The starting design is a 115-residue nanobody that sits against a patch of helices and loops on its target, a DsbA family protein from Actinomycetota. All structures and outcomes described here are predicted by a model, and none has been measured.

Target sequence: MTDLSLPAGPRDHVRGAADAAVTLVEYADVECPYCRRLAPVLQQVLTRRPRVRLVYRHFPLVREHPLAYSAALALEAAGQQGRFWELHDRVLSEPARLGRSGLAEHATQLGLNPAELLRPASEQHDGKVREDFQSGMDSGVQGTPGVFVNGLRLLRAPTLPQLLDAVDRAAAP

Starting nanobody: QVQLVESGGALVQPGGSLRLSCAASGFTVKYSIMRWYRQAPGKEREWVAGMASIGNLTSYEDSVKGRFTISRDDARNTVYLQMNSLKPEDTAVYYCNVATERDYWGQGTQVTVSS

The predicted pose of the binder on its target:
């Protein structure tokens, strides 16, 4: 029995090894400072453990973070053009550039059409963000970040040693 | 389309140095997780070094720590592996890798360390 109600699947944004032994699922909000601090830690895990993959799921805390939902929609639009992870890394590296003008600049630098990132939400993109959020709530996520290792919930804001230890235990037979 | 082209592999004596290059196109190296792997004859491909996109963090396999340095040139969209104090056990084909929605690999460059 896992804590994660929705297993990783084909609609997920995935980064890392295609044949990963360990799947990390992160419910996150790109405007959340805790998520911003965790992002480099997760990347170190991916760097140091090549057979790990990361799934990113939207969990925008719209009451606390007024730009979180529109940024999530922009990420979905970028993903449709193959640039999900590049935009993800940019917005987490540059938190002051989450508004419309900042996102337009990111799009231009990625060779994307800014209008595509900033257009009113398609039913598909809006639905994806809402489905991610609901699946996080169904899995007991109440705030960001929420991190699961092979479906088992970690305590919030894990350190690099804690994540490496959890990943190594999950990879063991 | 994503492409990675390694270069700089050569025959070198023990104790020597080489710098490998990985020219990238179709994505931005600065905002990507970049890794170097190697594969010696008869062995499985093994991770050597990696560079995170956020925080400019680097990491190394224990046997190369202190001898190898991963770096990048954002203007040239290129990743490097500086290899110093080379040993015969460093002999391998070296591969550049980017971790995105799937793994992309270069064709590899041969490094041979022998006296």
């Amino acid at each position: 029995m896992t804590d994660l109600s929705l297993p990783a699947g084909p609609r997920d944004h995935v980064r890392g090894a295609a044949d990963a032994a360990v799947t990390l699922v992160e419910y996150a909000d790109v405007e959340c400072p805790y998520c911003r601090r965790l992002a480099p830690v997760l990347q170190q895990v991916l760097t140091r453990r090549p057979r790990v993959r990361l799934v990113y799921r939207h969990f925008p805390l719209v009451r606390e973070h007024p730009l979180a939902y529109s940024a999530a929609l922009a990420l979905e639009a970028a993903g449709q053009q193959g640039r999900f992870w590049e935009l993800h890394d940019r917005v987490l590296s540059e938190p002051a550039r989450l508004g419309r003008s900042g996102l337009a600049e990111h799009a231009t630098q990625l060779g994307l059409n800014p209008a595509e990132l900033l257009r009113p939400a398609s039913e598909q993109h809006d639905g994806k963000v809402r489905e991610d959020f609901q699946s996080g709530m169904d899995s007991g996520v109440q705030g960001t970040p929420g991190v699961f290792v092979n479906g088992l919930r970690l305590l919030r804001a894990p350190t690099l040693p804690q994540l490496l230890d959890a990943v190594d235990r999950a990879a063991a037979p | 389309q994503v492409q990675l082209v390694e270069s700089g592999g050569a025959l070198v004596q023990p104790g020597g140095s080489l710098r490998l290059s990985c020219a990238a196109s179709g994505f931005t190296v600065k905002y990507s997780i970049m890794r170097w792997y190697r594969q010696a004859p008869g062995k499985e491909r093994e991770w050597v070094a990696g560079m995170a996109s956020i925080g400019n963090l680097t990491s190394y396999e224990d046997s190369v720590k202190g001898r190898f340095t991963i770096s990048r040139d954002d203007a040239r969209n290129t990743v490097y592996l500086q290899m110093n104090s080379l040993k015969p056990e460093d002999t391998a084909v070296y591969y550049c890798n980017v971790a995105t929605e799937r793994d992309y690999w270069g064709q590899g460059t041969q490094v041979t360390v022998s006296s």

Residues are numbered sequentially along each chain, not by an antibody scheme. In the binder's CDR1, T28 and Y31 meet the target around E86, I33 lies against target R15, Q43 and L46, and R35 hydrogen-bonds to the L46 backbone. CDR2 gathers around target Q43, CDR3 reaches target G16 and A17, and framework residues Y37 and W47 cover target P50.

Round 1 makes I33S/R35W, which is predicted to weaken binding greatly. The model no longer places the nanobody reliably. Serine offers less packing surface than I33, and tryptophan is unlikely to reproduce the bond from R35 to the target backbone, but the two effects cannot be separated.

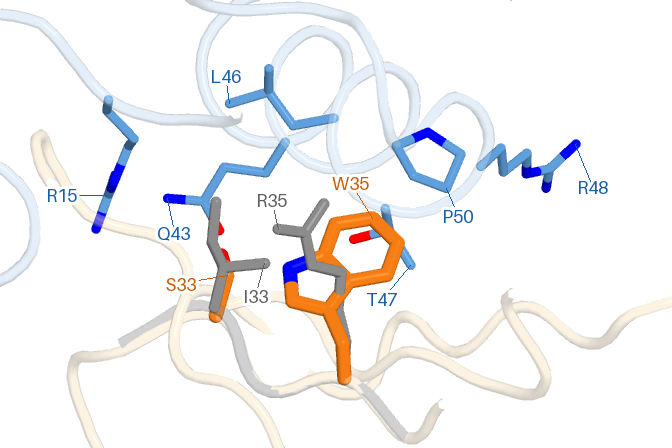
I33S/R35W on the earlier pose near target R15, Q43, L46 and T47, with old side chains gray, new ones orange and target residues blue. Each close-up shows one of several predicted models, with close polar atoms joined by dashes; the text goes by what most predictions agree on, which may be fewer bonds.

Round 2 tries I54H in CDR2, and predicted affinity falls steeply. I54 rests against target P40, Q43, D89 and L92, whereas the histidine variant has no dependable pose. A flat, polar ring may fit this partly nonpolar spot poorly.

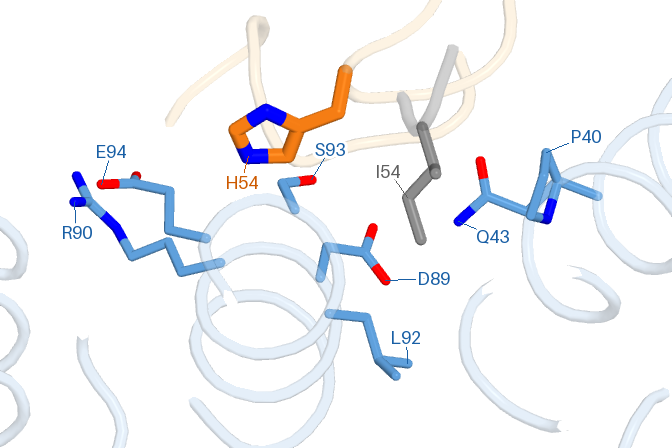
I54H on the earlier pose, beside target P40, Q43, D89 and L92.

With Y31S in round 3, the nanobody is less likely to bind, by the model. Tyrosine spans target E86, D89 and R90, but serine reaches only E86, and binder T28 loses a hydrogen bond to that glutamate. The ring probably supplies a broad surface for these charged side chains to lie against.

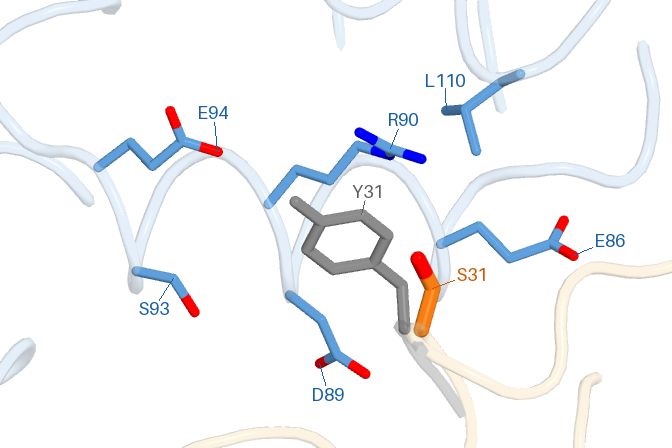
Y31S with target E86, D89 and R90.

Round 4 brings G50P in CDR2 and a large drop in predicted affinity. G50 only grazes target T47, so little direct contact is at stake, yet the variant cannot be placed with confidence. Proline may distort the strand that leads into the loop.

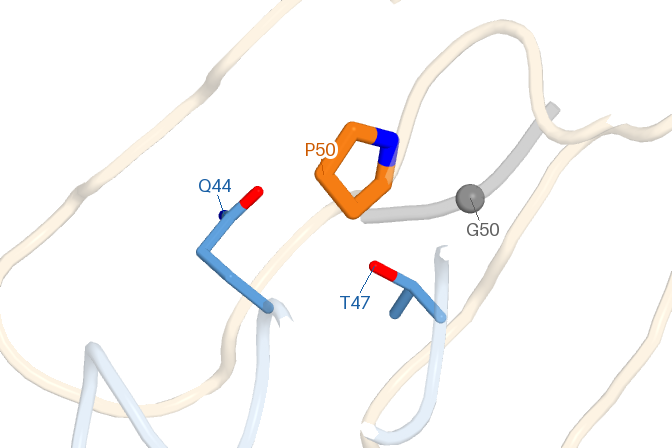
G50P near target Q44 and T47.

Round 5 makes T100P in CDR3, which is predicted to strengthen binding and replaces the start as the running best. Threonine shares a backbone hydrogen bond with target G16, while proline, which has no amide hydrogen, leans against G16 instead. The nanobody shifts: its K30 forms a salt bridge with target E94, and its Y31 reaches S93 and E94. These gains may outweigh the lost bond from binder T28 to target E86 and the lost packing of binder I33 against target R15 and L46.

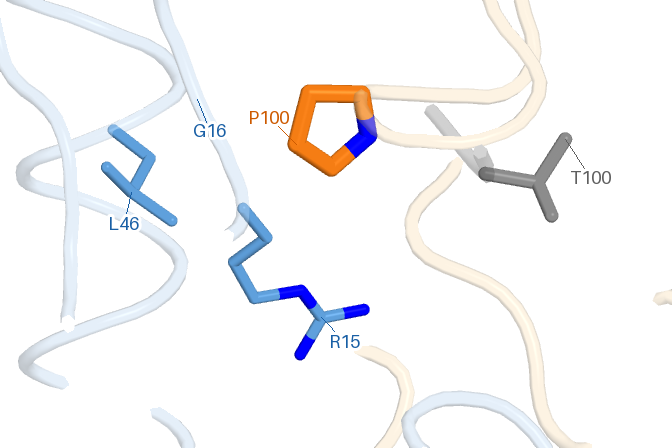
T100P near target R15, G16 and L46, with the old binder laid onto the new pose.

Round 6 adds Y31V to the T100P design, and predicted affinity falls sharply. In the running best, Y31 lies along target R90, S93 and E94 and hydrogen-bonds to E94. Valine has neither that reach nor a hydroxyl, which may be why no convincing pose emerges.

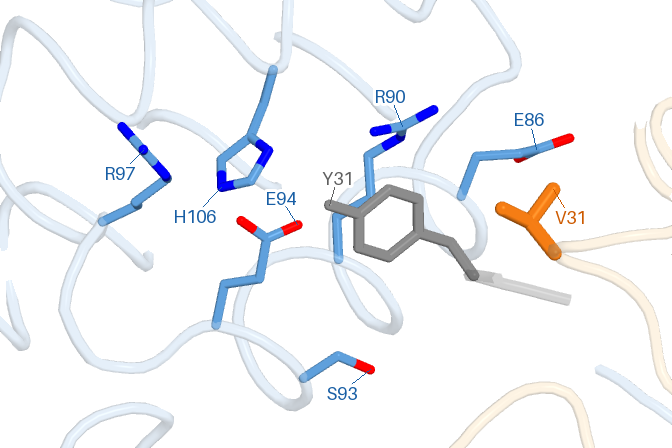
Y31V with target E86, R90, S93 and E94.

In round 7, Y31D is predicted to weaken binding severely. Aspartate touches target E86 and forms a salt bridge with R90, but binder K30 loses its own bridge to target E94 and ends up near the positive R90. The new charge pair apparently cannot make up for the ring and the contacts that go with it.

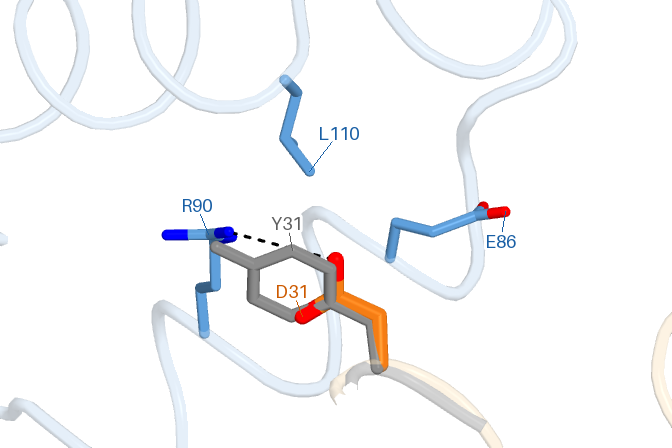
Y31D near target E86, R90 and L110, with the old binder laid onto the new pose.

Round 8 tests Y31E, which the model finds far less likely to bind. It yields no trustworthy pose. Glutamate might be repelled by target E94, but the simplest reading of serine, valine, aspartate and glutamate together is that this position needs the large aromatic side chain.

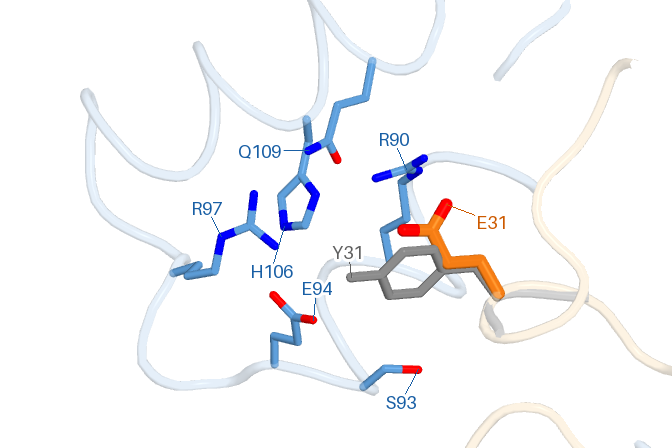
Y31E on the earlier pose, beside target R90, S93, E94 and R97.

Round 9 combines I33T/G50R, and predicted affinity drops far below that of the running best. Beforehand, I33 contacts target Q43 and G50 just brushes Q44; afterwards the placement is uncertain. Arginine may crowd the interface and threonine offers less nonpolar surface, so either could be responsible.

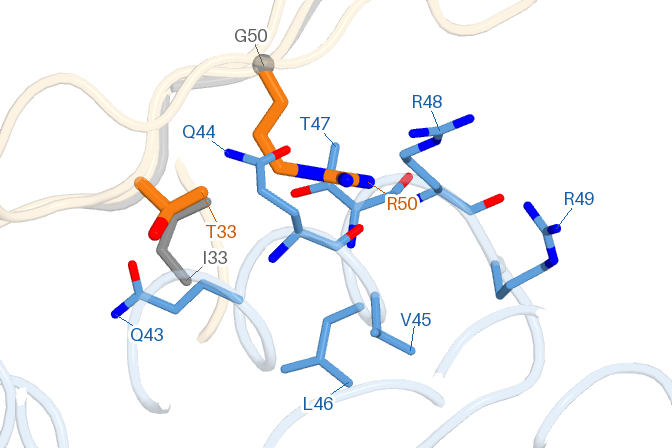
I33T/G50R on the earlier pose, along the target stretch from Q43 to R49.

Round 10 makes N56G in CDR2, and predicted affinity rises, so the running best becomes N56G/T100P. Neither residue holds a lasting contact with the target. Nearby, binder I54 gains packing against target A39 and D89, binder S59 trades a hydrogen bond to target Q44 for packing, and binder S53 loses a backbone bond to target S93. Glycine may let the loop turn more easily, though the contacts alone do not explain the gain.

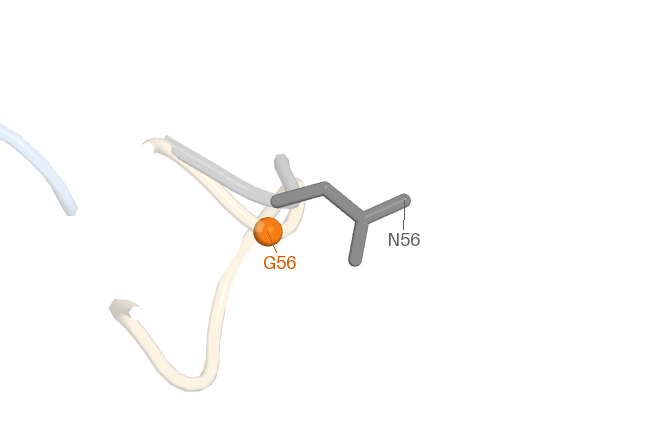
N56G, with no target residue close enough to be drawn.

A52P, in round 11, is predicted to weaken binding by a wide margin. Alanine sits against target P40 and Q43, and proline against Q43 and T47. The nanobody moves, bringing its Y31 to target E86 and L110 and its I33 to target R15, while binder K30 and Y31 both lose their bonds to target E94. The new packing seems not to repay those losses.

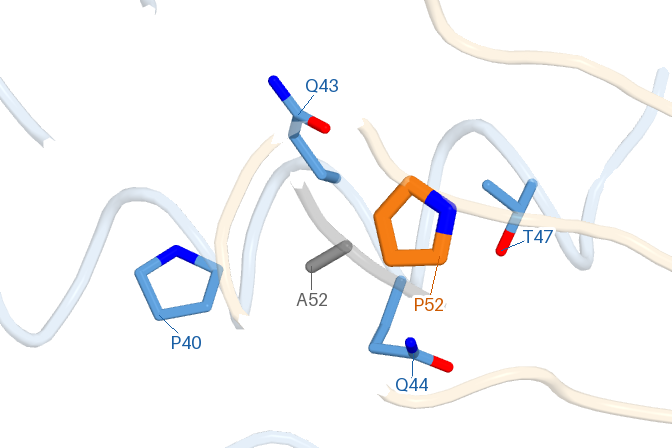
A52P with target P40, Q43, Q44 and T47.

Round 12 makes A52P/P100R, and the design is more likely to bind, by the model. The running best now carries A52P/N56G/T100R relative to the start. P52 keeps alanine's contact with target Q43 but not P40, and R100 only skims target G16 and A17, where P100 pressed against R15 and G16. The pose again shifts away from target E94, and binder Y31 gains packing against target E86 and a backbone hydrogen bond to R15.

Only P100R separates this variant from the previous one, so it makes the difference when P52 is present, although it is not tested alone. The arginine's faint contacts do not account for that. Removing the CDR3 proline may free the nanobody to settle into its new position.

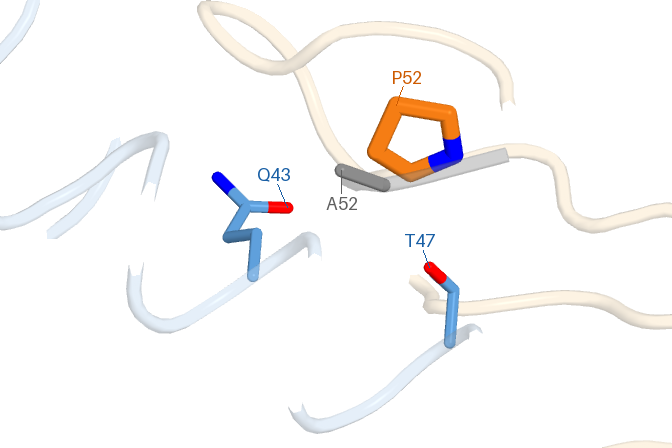
A52P near target Q43 and T47, with the old binder laid onto the new pose.

Round 13 introduces I33W, and predicted affinity falls heavily. In the running best, I33 nestles among target R15, Q43, L46 and T47. The tryptophan variant has no reliable pose, plausibly because its ring system is too large for that space.

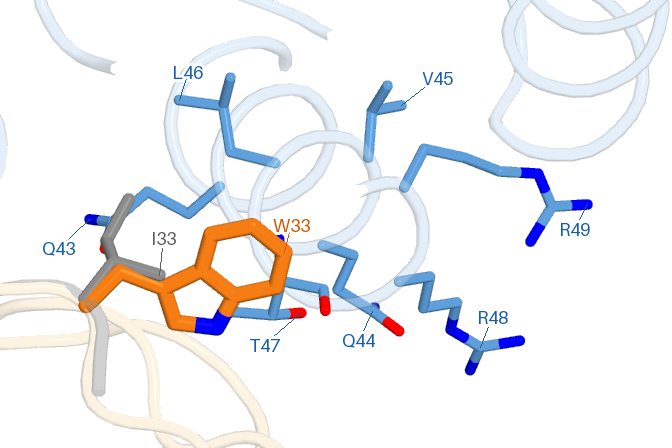
I33W on the earlier pose, beside target Q43, L46 and T47.

In round 14, S59T is predicted to weaken binding. Both side chains touch target R48, but only serine hydrogen-bonds to target T47. The added methyl group may turn the hydroxyl away from its partner.

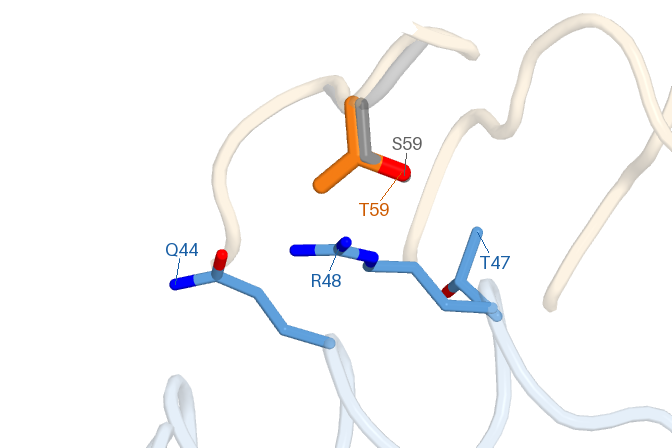
S59T with target Q44, T47 and R48.

Round 15 pairs I54Y/S59R, leaving the nanobody much less likely to bind, by the model. In the running best, I54 lies against target D89 and R90 and its backbone bonds to Q43, while S59 bonds to target T47. With two bulkier residues the model settles on no clear pose, and crowding at either site could be the cause.

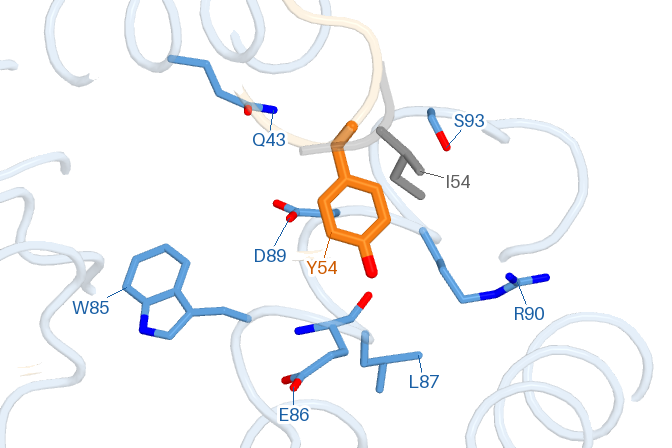
I54Y on the earlier pose, beside target Q43, E86, D89 and R90.

With I33L in round 16, predicted affinity falls. Leucine keeps the contact with target L46 but not those with R15, Q43 and T47. Binder Y31 also loses its hydrogen bonds to target R15 and R90, although CDR2 picks up some contacts. As the two side chains are the same size, the position of the branch appears to matter.

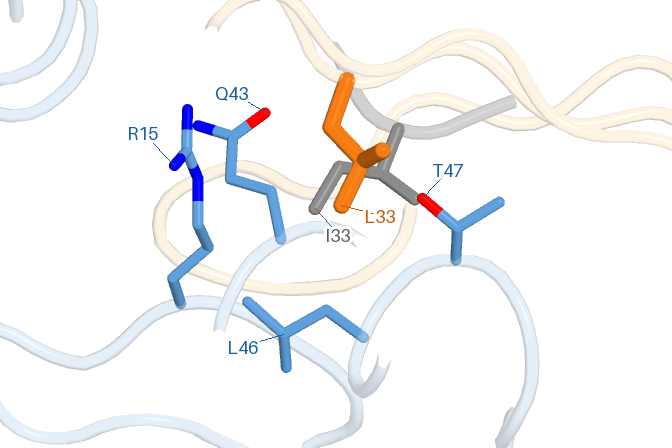
I33L with target R15, Q43, L46 and T47.

Round 17 applies Y31V/I54P, which is predicted to weaken binding greatly. V31 retains only target E86, giving up R15, R90 and L110. P54 hardly reaches target D89 and lacks the backbone bond to Q43, as expected of a residue with no amide hydrogen. New bonds from binder L57 and S59 to target Q44 do not appear to compensate, and both mutations may contribute to the loss.

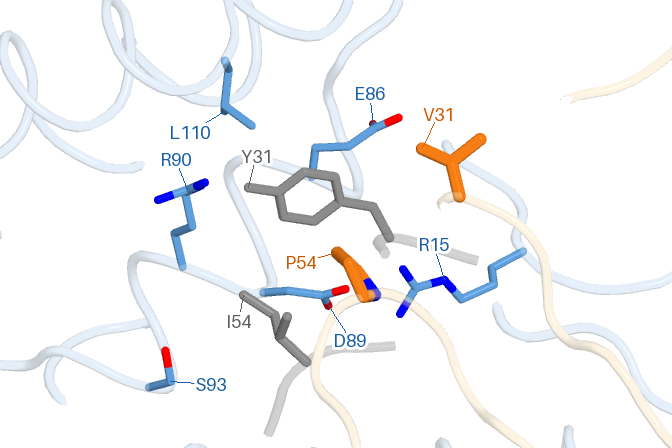
Y31V/I54P with target R15, E86, D89, R90 and L110.

Round 18 makes R35G/S59V, and predicted affinity drops steeply. R35 hydrogen-bonds to the backbone of target L46 and T47 and lies against P50, whereas glycine makes no persistent contact. V59 touches target Q44 in place of T47 and R48, and the whole nanobody shifts. Each mutation removes hydrogen bonding to the same helix end, so neither can take the blame alone.

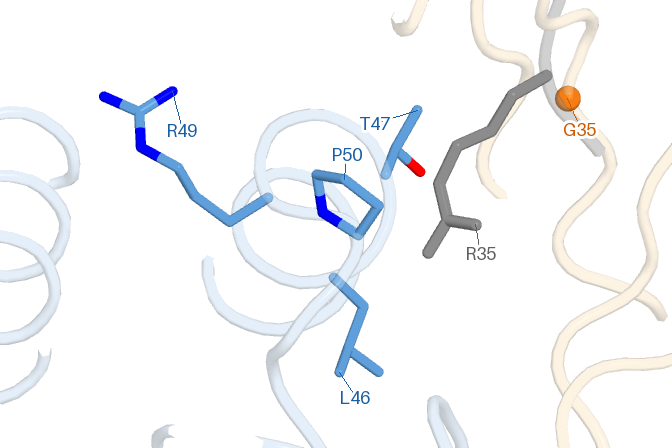
R35G with target L46, T47, R49 and P50.

The best design overall is the one from round 12, A52P/N56G/T100R. It is predicted to bind far more strongly than the start, and its interface is modelled with confidence.

Final nanobody: QVQLVESGGALVQPGGSLRLSCAASGFTVKYSIMRWYRQAPGKEREWVAGMPSIGGLTSYEDSVKGRFTISRDDARNTVYLQMNSLKPEDTAVYYCNVARERDYWGQGTQVTVSS

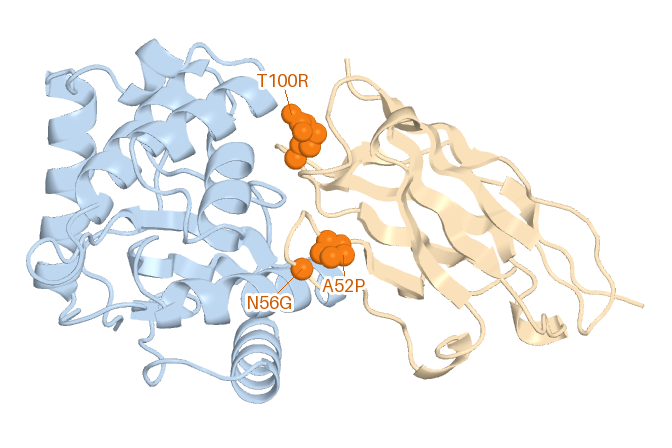
The whole final complex, with the target pale blue, the binder pale orange and the side chains that differ from the start as orange spheres.

Against this target, the predictions favor a binder that holds the helix from Q43 to R48 and also covers the charged patch of E86, D89 and R90. On the helix, they favor isoleucine at binder position 33, where even leucine fits less well, and a small hydroxyl-bearing serine at 59. Binder R35 and W47 donate hydrogen bonds to the backbone at the helix end, although R35 is changed only alongside other mutations and W47 not at all. On the charged patch, the predictions favor tyrosine at binder position 31 and isoleucine at 54, with the backbone of binder residues 53 and 54 bonded to target Q43.

The predicted gains come from positions that seem to set loop shape: glycine at binder 56, and proline at 52 when arginine replaces proline at 100. The predictions argue against small or acidic residues at 31, a bulky ring at 33, histidine at 54, proline at 50, and prolines at 52 and 100 together. Charge pairing alone is a poor guide here, since Y31D gains a salt bridge and fares far worse, while the best design tolerates its K30 close to target R90.